# Mutations in a minibinder against a Pseudomonas aeruginosa fimbrial protein

The target is the fimbrial protein of Pseudomonas aeruginosa.

Target sequence: EGTAFARSEGASALASVNPLKTTVEEALSRGWSVKSGTGTEDATKKEVPLGVAADANKLGTIALKPDPADGTADITLTFTMGGAGPKNKGKIITLTRTAADGLWKCKSDQDPQFIPKGCS

Starting binder sequence: DSEEKRRRVEELDRIFDQVKEALTELYLELRRRVGPENNAELFRDFISGVGIAVAIYRYLASQ

Every structure and binding outcome described here comes from computation rather than from experiment.

## Trial 1: R32E and P36I

The double mutation R32E and P36I scores far below the starting design, which remains the incumbent, the best design so far. Binder R32, in helix 1, has no stable contact with the target, while P36, in helix 2, only grazes target loop residues G39 and T40. The variant cannot be placed reliably on the target. Such sparse original contacts do not explain the loss, and neither mutation can be blamed alone.

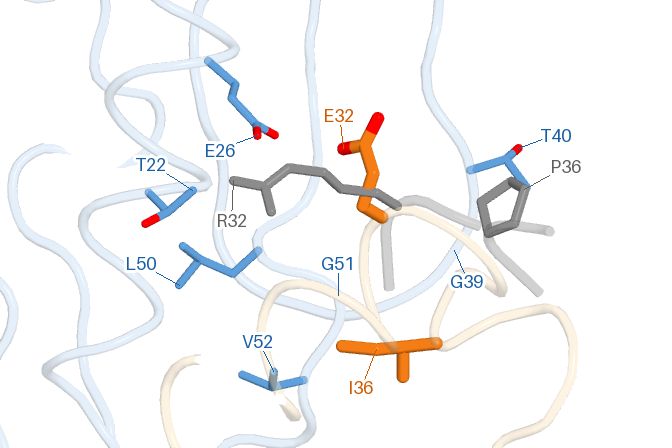
R32E and P36I are overlaid on the incumbent's pose near target T22, E26, G39 and T40, with old side chains gray, new ones orange and target residues blue. Throughout, dashed lines are the polar contacts of just the one model drawn; the text goes by what most predictions agree on, which may be fewer bonds.

## Trial 2: D13S

With D13S, predicted binding is greatly reduced. In the incumbent, D13 of binder helix 1 forms a salt bridge with R7 on the target helix. Serine can form hydrogen bonds but carries no charge, so loss of the ion pair is a plausible cause, although the variant yields no dependable model in which to check this. Aspartate stays.

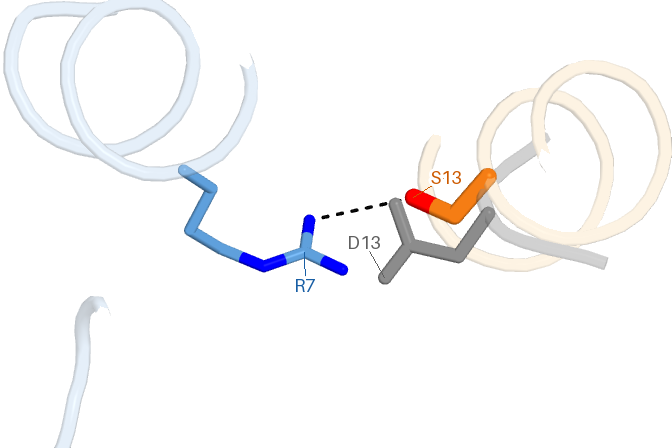
The binder mutation D13S is shown beside target R7.

## Trial 3: D13E

D13E is predicted to be strongly deleterious and is not kept. Glutamate preserves the negative charge that pairs with target R7, but adds a methylene group, and its contacts cannot be assigned with confidence. Charge alone therefore seems insufficient in this design: the reach and orientation of the carboxylate may matter as well.

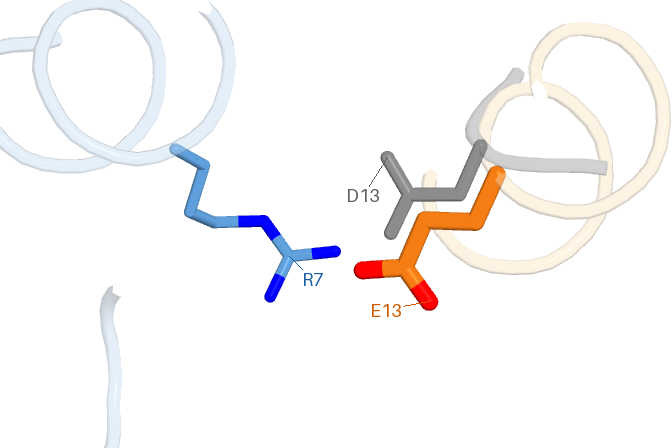
D13E is superimposed on the incumbent's pose next to target R7.

## Trial 4: P36K and R58Y

Combining P36K with R58Y sharply decreases predicted affinity. Binder R58, in helix 2, lies against target F5 and hydrogen-bonds to target S8, whereas binder P36 only brushes a target loop. A rigid tyrosine ring may be unable to reproduce the contacts of a long, flexible arginine. The variant's binding mode is uncertain, however, and the lysine could also contribute. Both mutations are discarded.

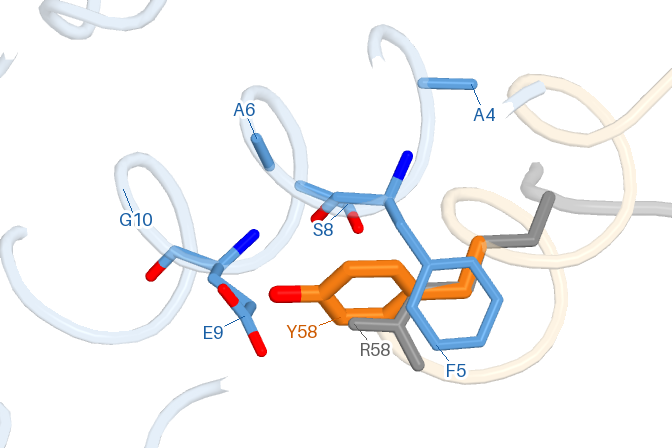
R58Y is laid onto the incumbent's pose among target residues including A4, F5, S8 and E9.

## Trial 5: D13G

The predicted effect of D13G is strongly negative, and the incumbent stands. Glycine removes the side chain that pairs with target R7 and also tends to destabilize helices. No trustworthy complex emerges. Since serine, glutamate and glycine all fare poorly, the simplest inference is that the starting design depends on the particular salt bridge that aspartate makes.

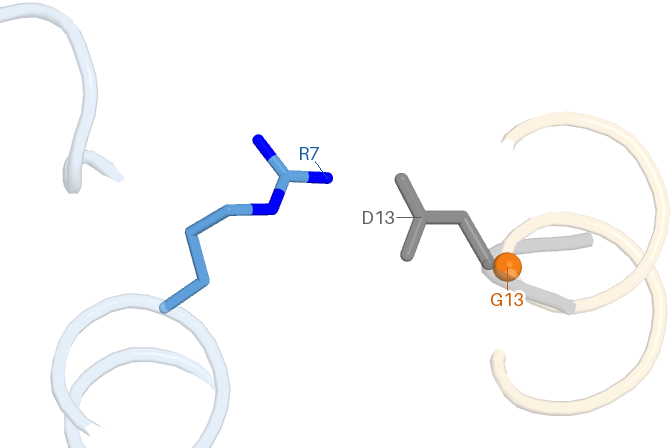
D13G appears with target R7, overlaid on the incumbent's pose.

## Trial 6: Y27I

Y27I scores far below the incumbent and is dropped. Binder Y27, in helix 1, rests against P19 of the target helix. Aromatic rings make good partners for proline because they offer a broad face to its ring hydrogens. Isoleucine is hydrophobic but shorter and branched, and probably cannot supply that surface, though the variant's position on the target is unresolved.

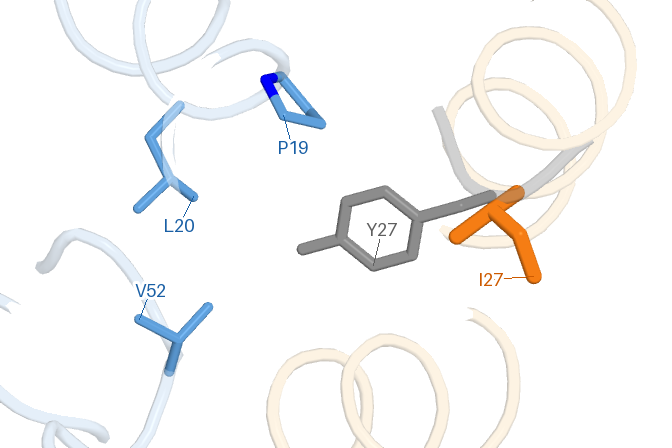
Y27I is superimposed on the incumbent's pose near target P19, L20 and V52.

## Trial 7: L28H

Predicted affinity decreases steeply with L28H. The original leucine, in binder helix 1, contacts target P19 and T22, whose ring carbons and methyl group suit an aliphatic neighbor. Histidine is flatter and more polar, and may fit this patch poorly. Its own contacts are not reliably modelled, and leucine is retained.

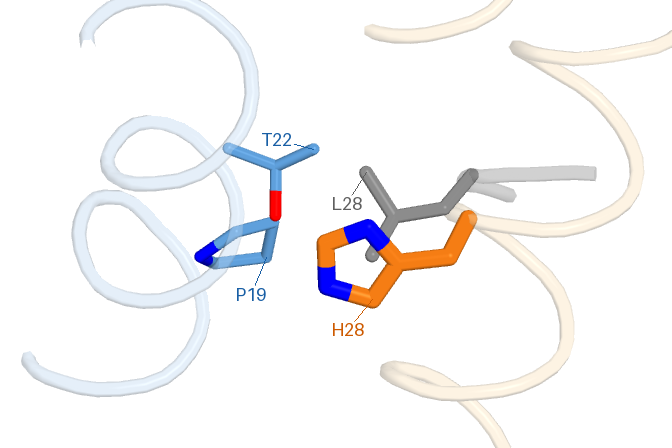
L28H is shown with target P19 and T22.

## Trial 8: L28E and P36G

Together, L28E and P36G are predicted to be highly deleterious, so neither is carried forward. Glutamate puts a charge where binder L28 meets target P19 and T22, while glycine loosens the binder backbone near target G39 and T40. The variant has no well-defined placement. The result agrees with a nonpolar preference at binder position 28, but the two effects cannot be separated.

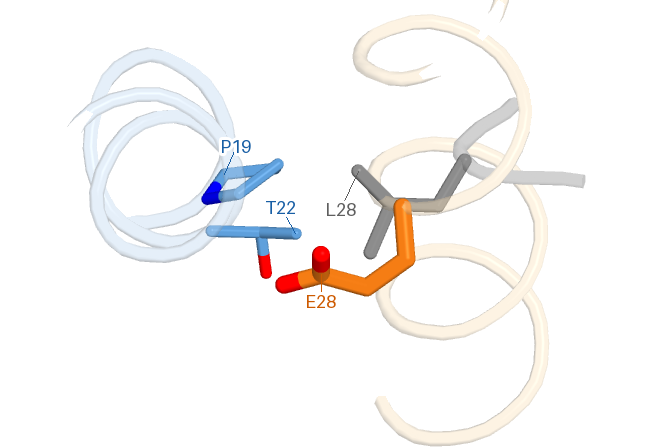
L28E is overlaid on the incumbent's pose beside target P19 and T22.

## Trial 9: R31Q

R31Q greatly reduces predicted binding. Binder R31, in helix 1, spans two parts of the target, touching T23 in the helix and donating a hydrogen bond to the backbone of loop residue L50. Glutamine can also donate hydrogen bonds, but it is shorter and neutral, and may fail to reach both sites. The variant's model is too uncertain to confirm this. Arginine remains.

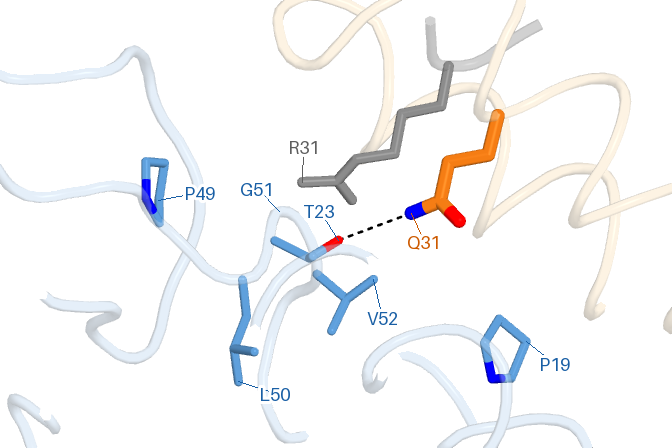
R31Q is shown near target P19, T23 and the loop from P49 to V52.

## Trial 10: P36L and V50S

The pair P36L and V50S has a large negative predicted effect, leaving the starting design as the incumbent. Binder V50, in helix 2, sits against the small target residues S12 and A15, while binder P36 is peripheral. Serine would offer less nonpolar surface and introduce a hydroxyl that needs a partner. That is a reasonable explanation, but with two mutations and no reliable structure it remains untested.

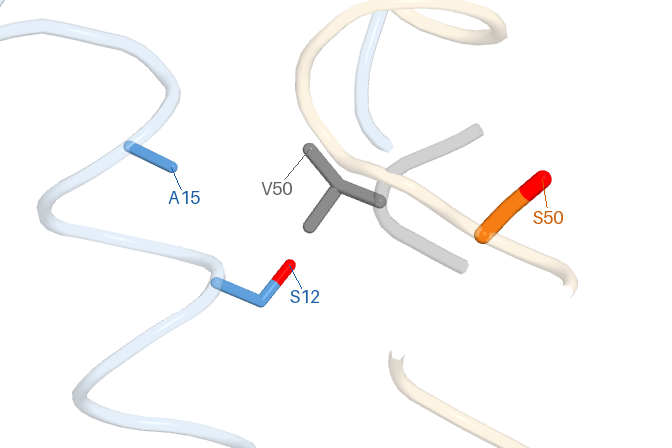
V50S is laid onto the incumbent's pose next to target S12 and A15.

## Trial 11: F46Y

F46Y scores far above the incumbent and replaces it. The phenylalanine in binder helix 2 contacts target A15 and P19. Tyrosine preserves both contacts and adds a hydrogen bond to the backbone of target A15. Elsewhere, binder Y57 gains a hydrogen bond to target R7.

The two side chains differ by only a hydroxyl group. The likely advantage is that a directional interaction is added without sacrificing the fit of the ring, which may help fix the binder's position along the target helix.

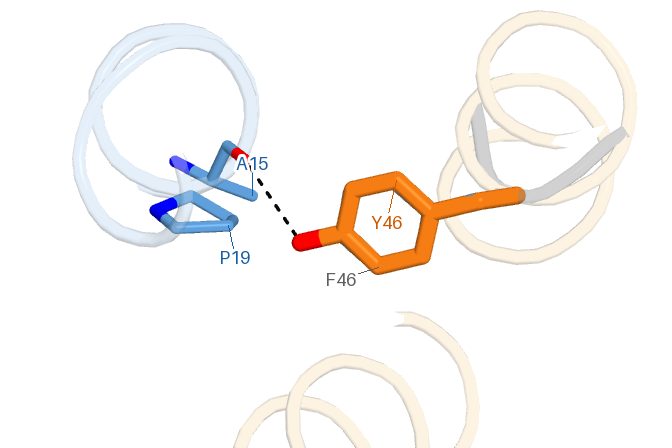
F46Y is shown with target A15 and P19.

## Trial 12: D1M and F16L

Adding D1M and F16L to the F46Y design improves predicted binding, and both are carried forward. Binder position 1 makes no persistent target contact as either aspartate or methionine. In helix 1, binder F16 touches target A11, whereas its replacement, L16, touches target S8. Binder D17 also gains a contact with target loop residue K117.

The smaller leucine may settle more easily against the target helix. Its location makes it the likelier contributor, but no variant separates it from D1M.

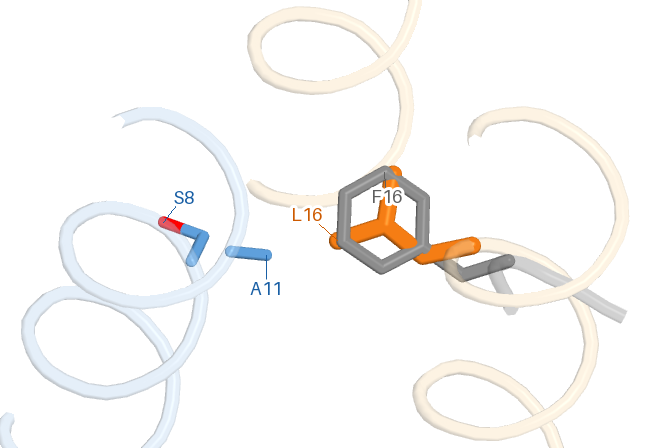
F16L is shown beside target S8 and A11.

## Trial 13: K20F and P36T

Predicted affinity decreases with K20F and P36T, and the incumbent is unchanged. In binder helix 1, F20 contacts target A11 and A15 just as the lysine does. Binder P36, which in this incumbent rests on target T40, gives way to a threonine that only skims target G39, T40 and E41.

Other contacts shift in both directions. Binder N39 gains a hydrogen bond to the backbone of target G51, and binder I47 reaches target A56. Binder D17, L28 and Y46 lose their packing against target K117, P19 and A15, respectively. The exchange may weaken the fit along the target helix, but either mutation could be responsible.

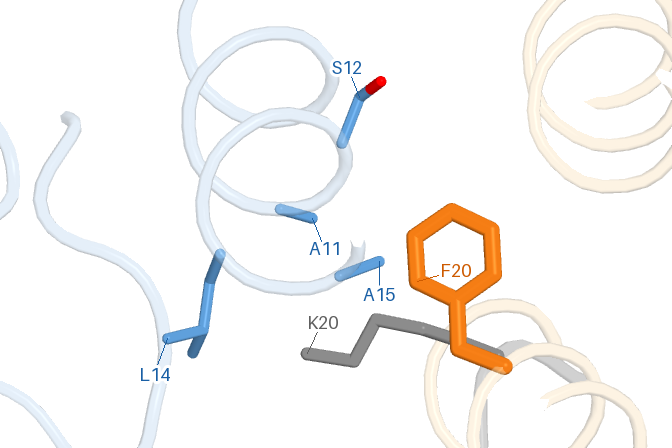
K20F is shown among target A11, S12, L14 and A15.

## Trial 14: V54H

V54H is predicted to be strongly deleterious and is rejected. Binder V54, in helix 2, makes only glancing contact with target S8 and S12. Histidine engages more directly, hydrogen-bonding to target S8 and touching target A11, and binder R31 gains a hydrogen bond to the backbone of target P49.

Helix 1 of the binder, however, loses the salt bridge from D13 to target R7, along with the contacts of D17 with target K117 and of K20 with target A11. The larger ring may crowd that helix away from its partners. A new hydrogen bond has to be weighed against what is lost around it.

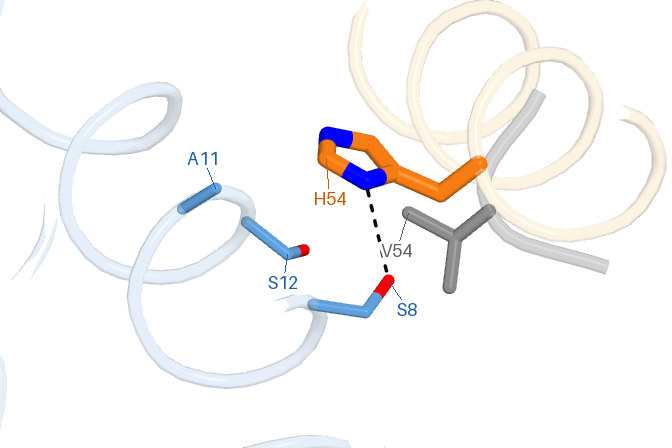
V54H is shown with target S8, A11 and S12.

## Trial 15: R58F

The R58F variant scores below the incumbent, so arginine is kept. Binder R58 contacts target F5 and hydrogen-bonds to target S8. Phenylalanine instead lies against target A4, R7 and S8, and neighboring binder Y57 loses its contact with target A4.

Binder D17 and R32 gain salt bridges with target K117 and E26, respectively, and binder V54 closes onto target S8. These gains apparently do not compensate, perhaps because exposed ion pairs often contribute little. Position 58 seems to suit a side chain that can both pack and donate a hydrogen bond.

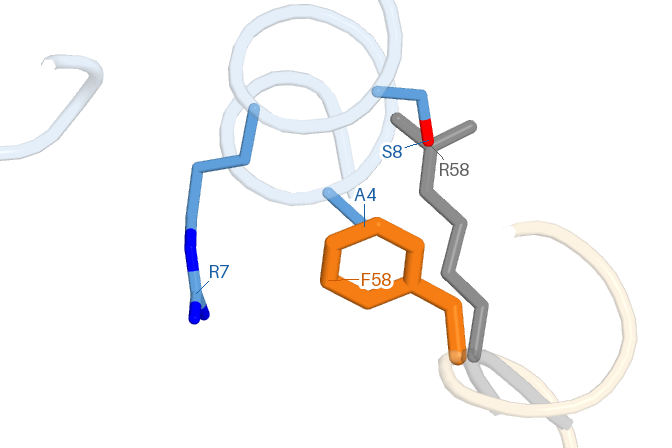
R58F is shown near target A4, R7 and S8, with the old binder laid onto the new pose.

## Trial 16: K20I

K20I increases predicted affinity, and the variant becomes the incumbent. Binder K20 touches target A11 and A15, while isoleucine retains only the contact with A11. Binder V54 now rests against target S8, and binder D17 loses its contact with target K117.

The contacts alone do not explain the gain. One possibility is that a compact aliphatic group covers the target alanine without the cost of partly burying a charge. Phenylalanine would also remove that charge but may be too bulky, although it appears only alongside P36T.

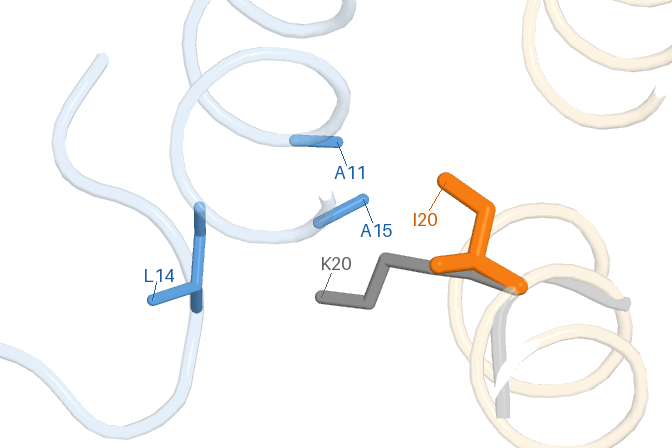
K20I is shown beside target A11, L14 and A15.

## The resulting design

The best design overall carries D1M, F16L, K20I and F46Y. It scores far above the starting design, and its interface is predicted with confidence.

Final binder sequence: MSEEKRRRVEELDRILDQVIEALTELYLELRRRVGPENNAELFRDYISGVGIAVAIYRYLASQ

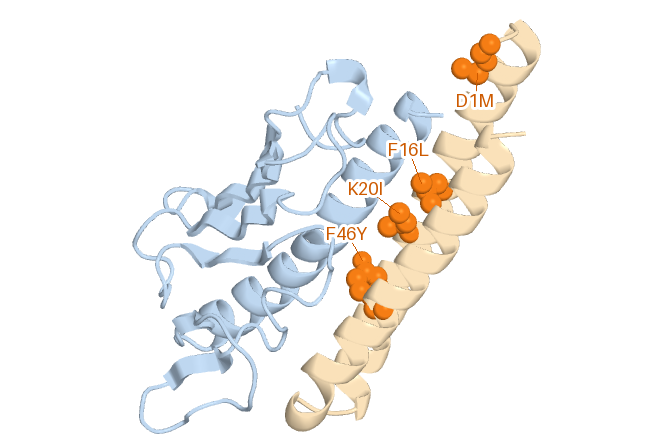
The whole final complex is shown with the target pale blue, the binder pale orange and the side chains that differ from the start as orange spheres.

## What this target wants from a binder

The predictions favor two binder helices that cover the small side chains and proline of the target helix. The clearest preference is for tyrosine at binder position 46, which contacts target A15 and P19 while hydrogen-bonding to the A15 backbone. Binder T24, Y27 and L28 also surround target P19, with an aromatic ring favored at 27 and a nonpolar side chain at 28. Along target S8, A11, S12 and A15, the best model uses modest aliphatic residues: binder L16, I20, V50 and V54.

At the edges, the predictions favor arginine at binder positions 31 and 58. In the final model, R31 contacts target T23 and forms a salt bridge with target E26, while R58 meets target F5 and hydrogen-bonds to target S8. Aspartate is favored at binder position 13 in the starting design, although its salt bridge is not among the final contacts.

Binder A40, F43, R44 and I47 engage the adjoining target loops, including a backbone hydrogen bond from A40 to target G51 and a salt bridge from R44 to target D55. Binder Y57 covers target A4 and S8. These positions are not varied, so their tolerance is unknown.

The predictions argue against shortening binder residues 27 and 31, making 28 polar, placing histidine at 54 or putting an aromatic ring at 58. Serine at 50, phenylalanine at 20 and replacements of P36 are also suspect, though seen only in double mutations. A new polar group is favored where it adds a hydrogen bond and leaves the surrounding packing intact.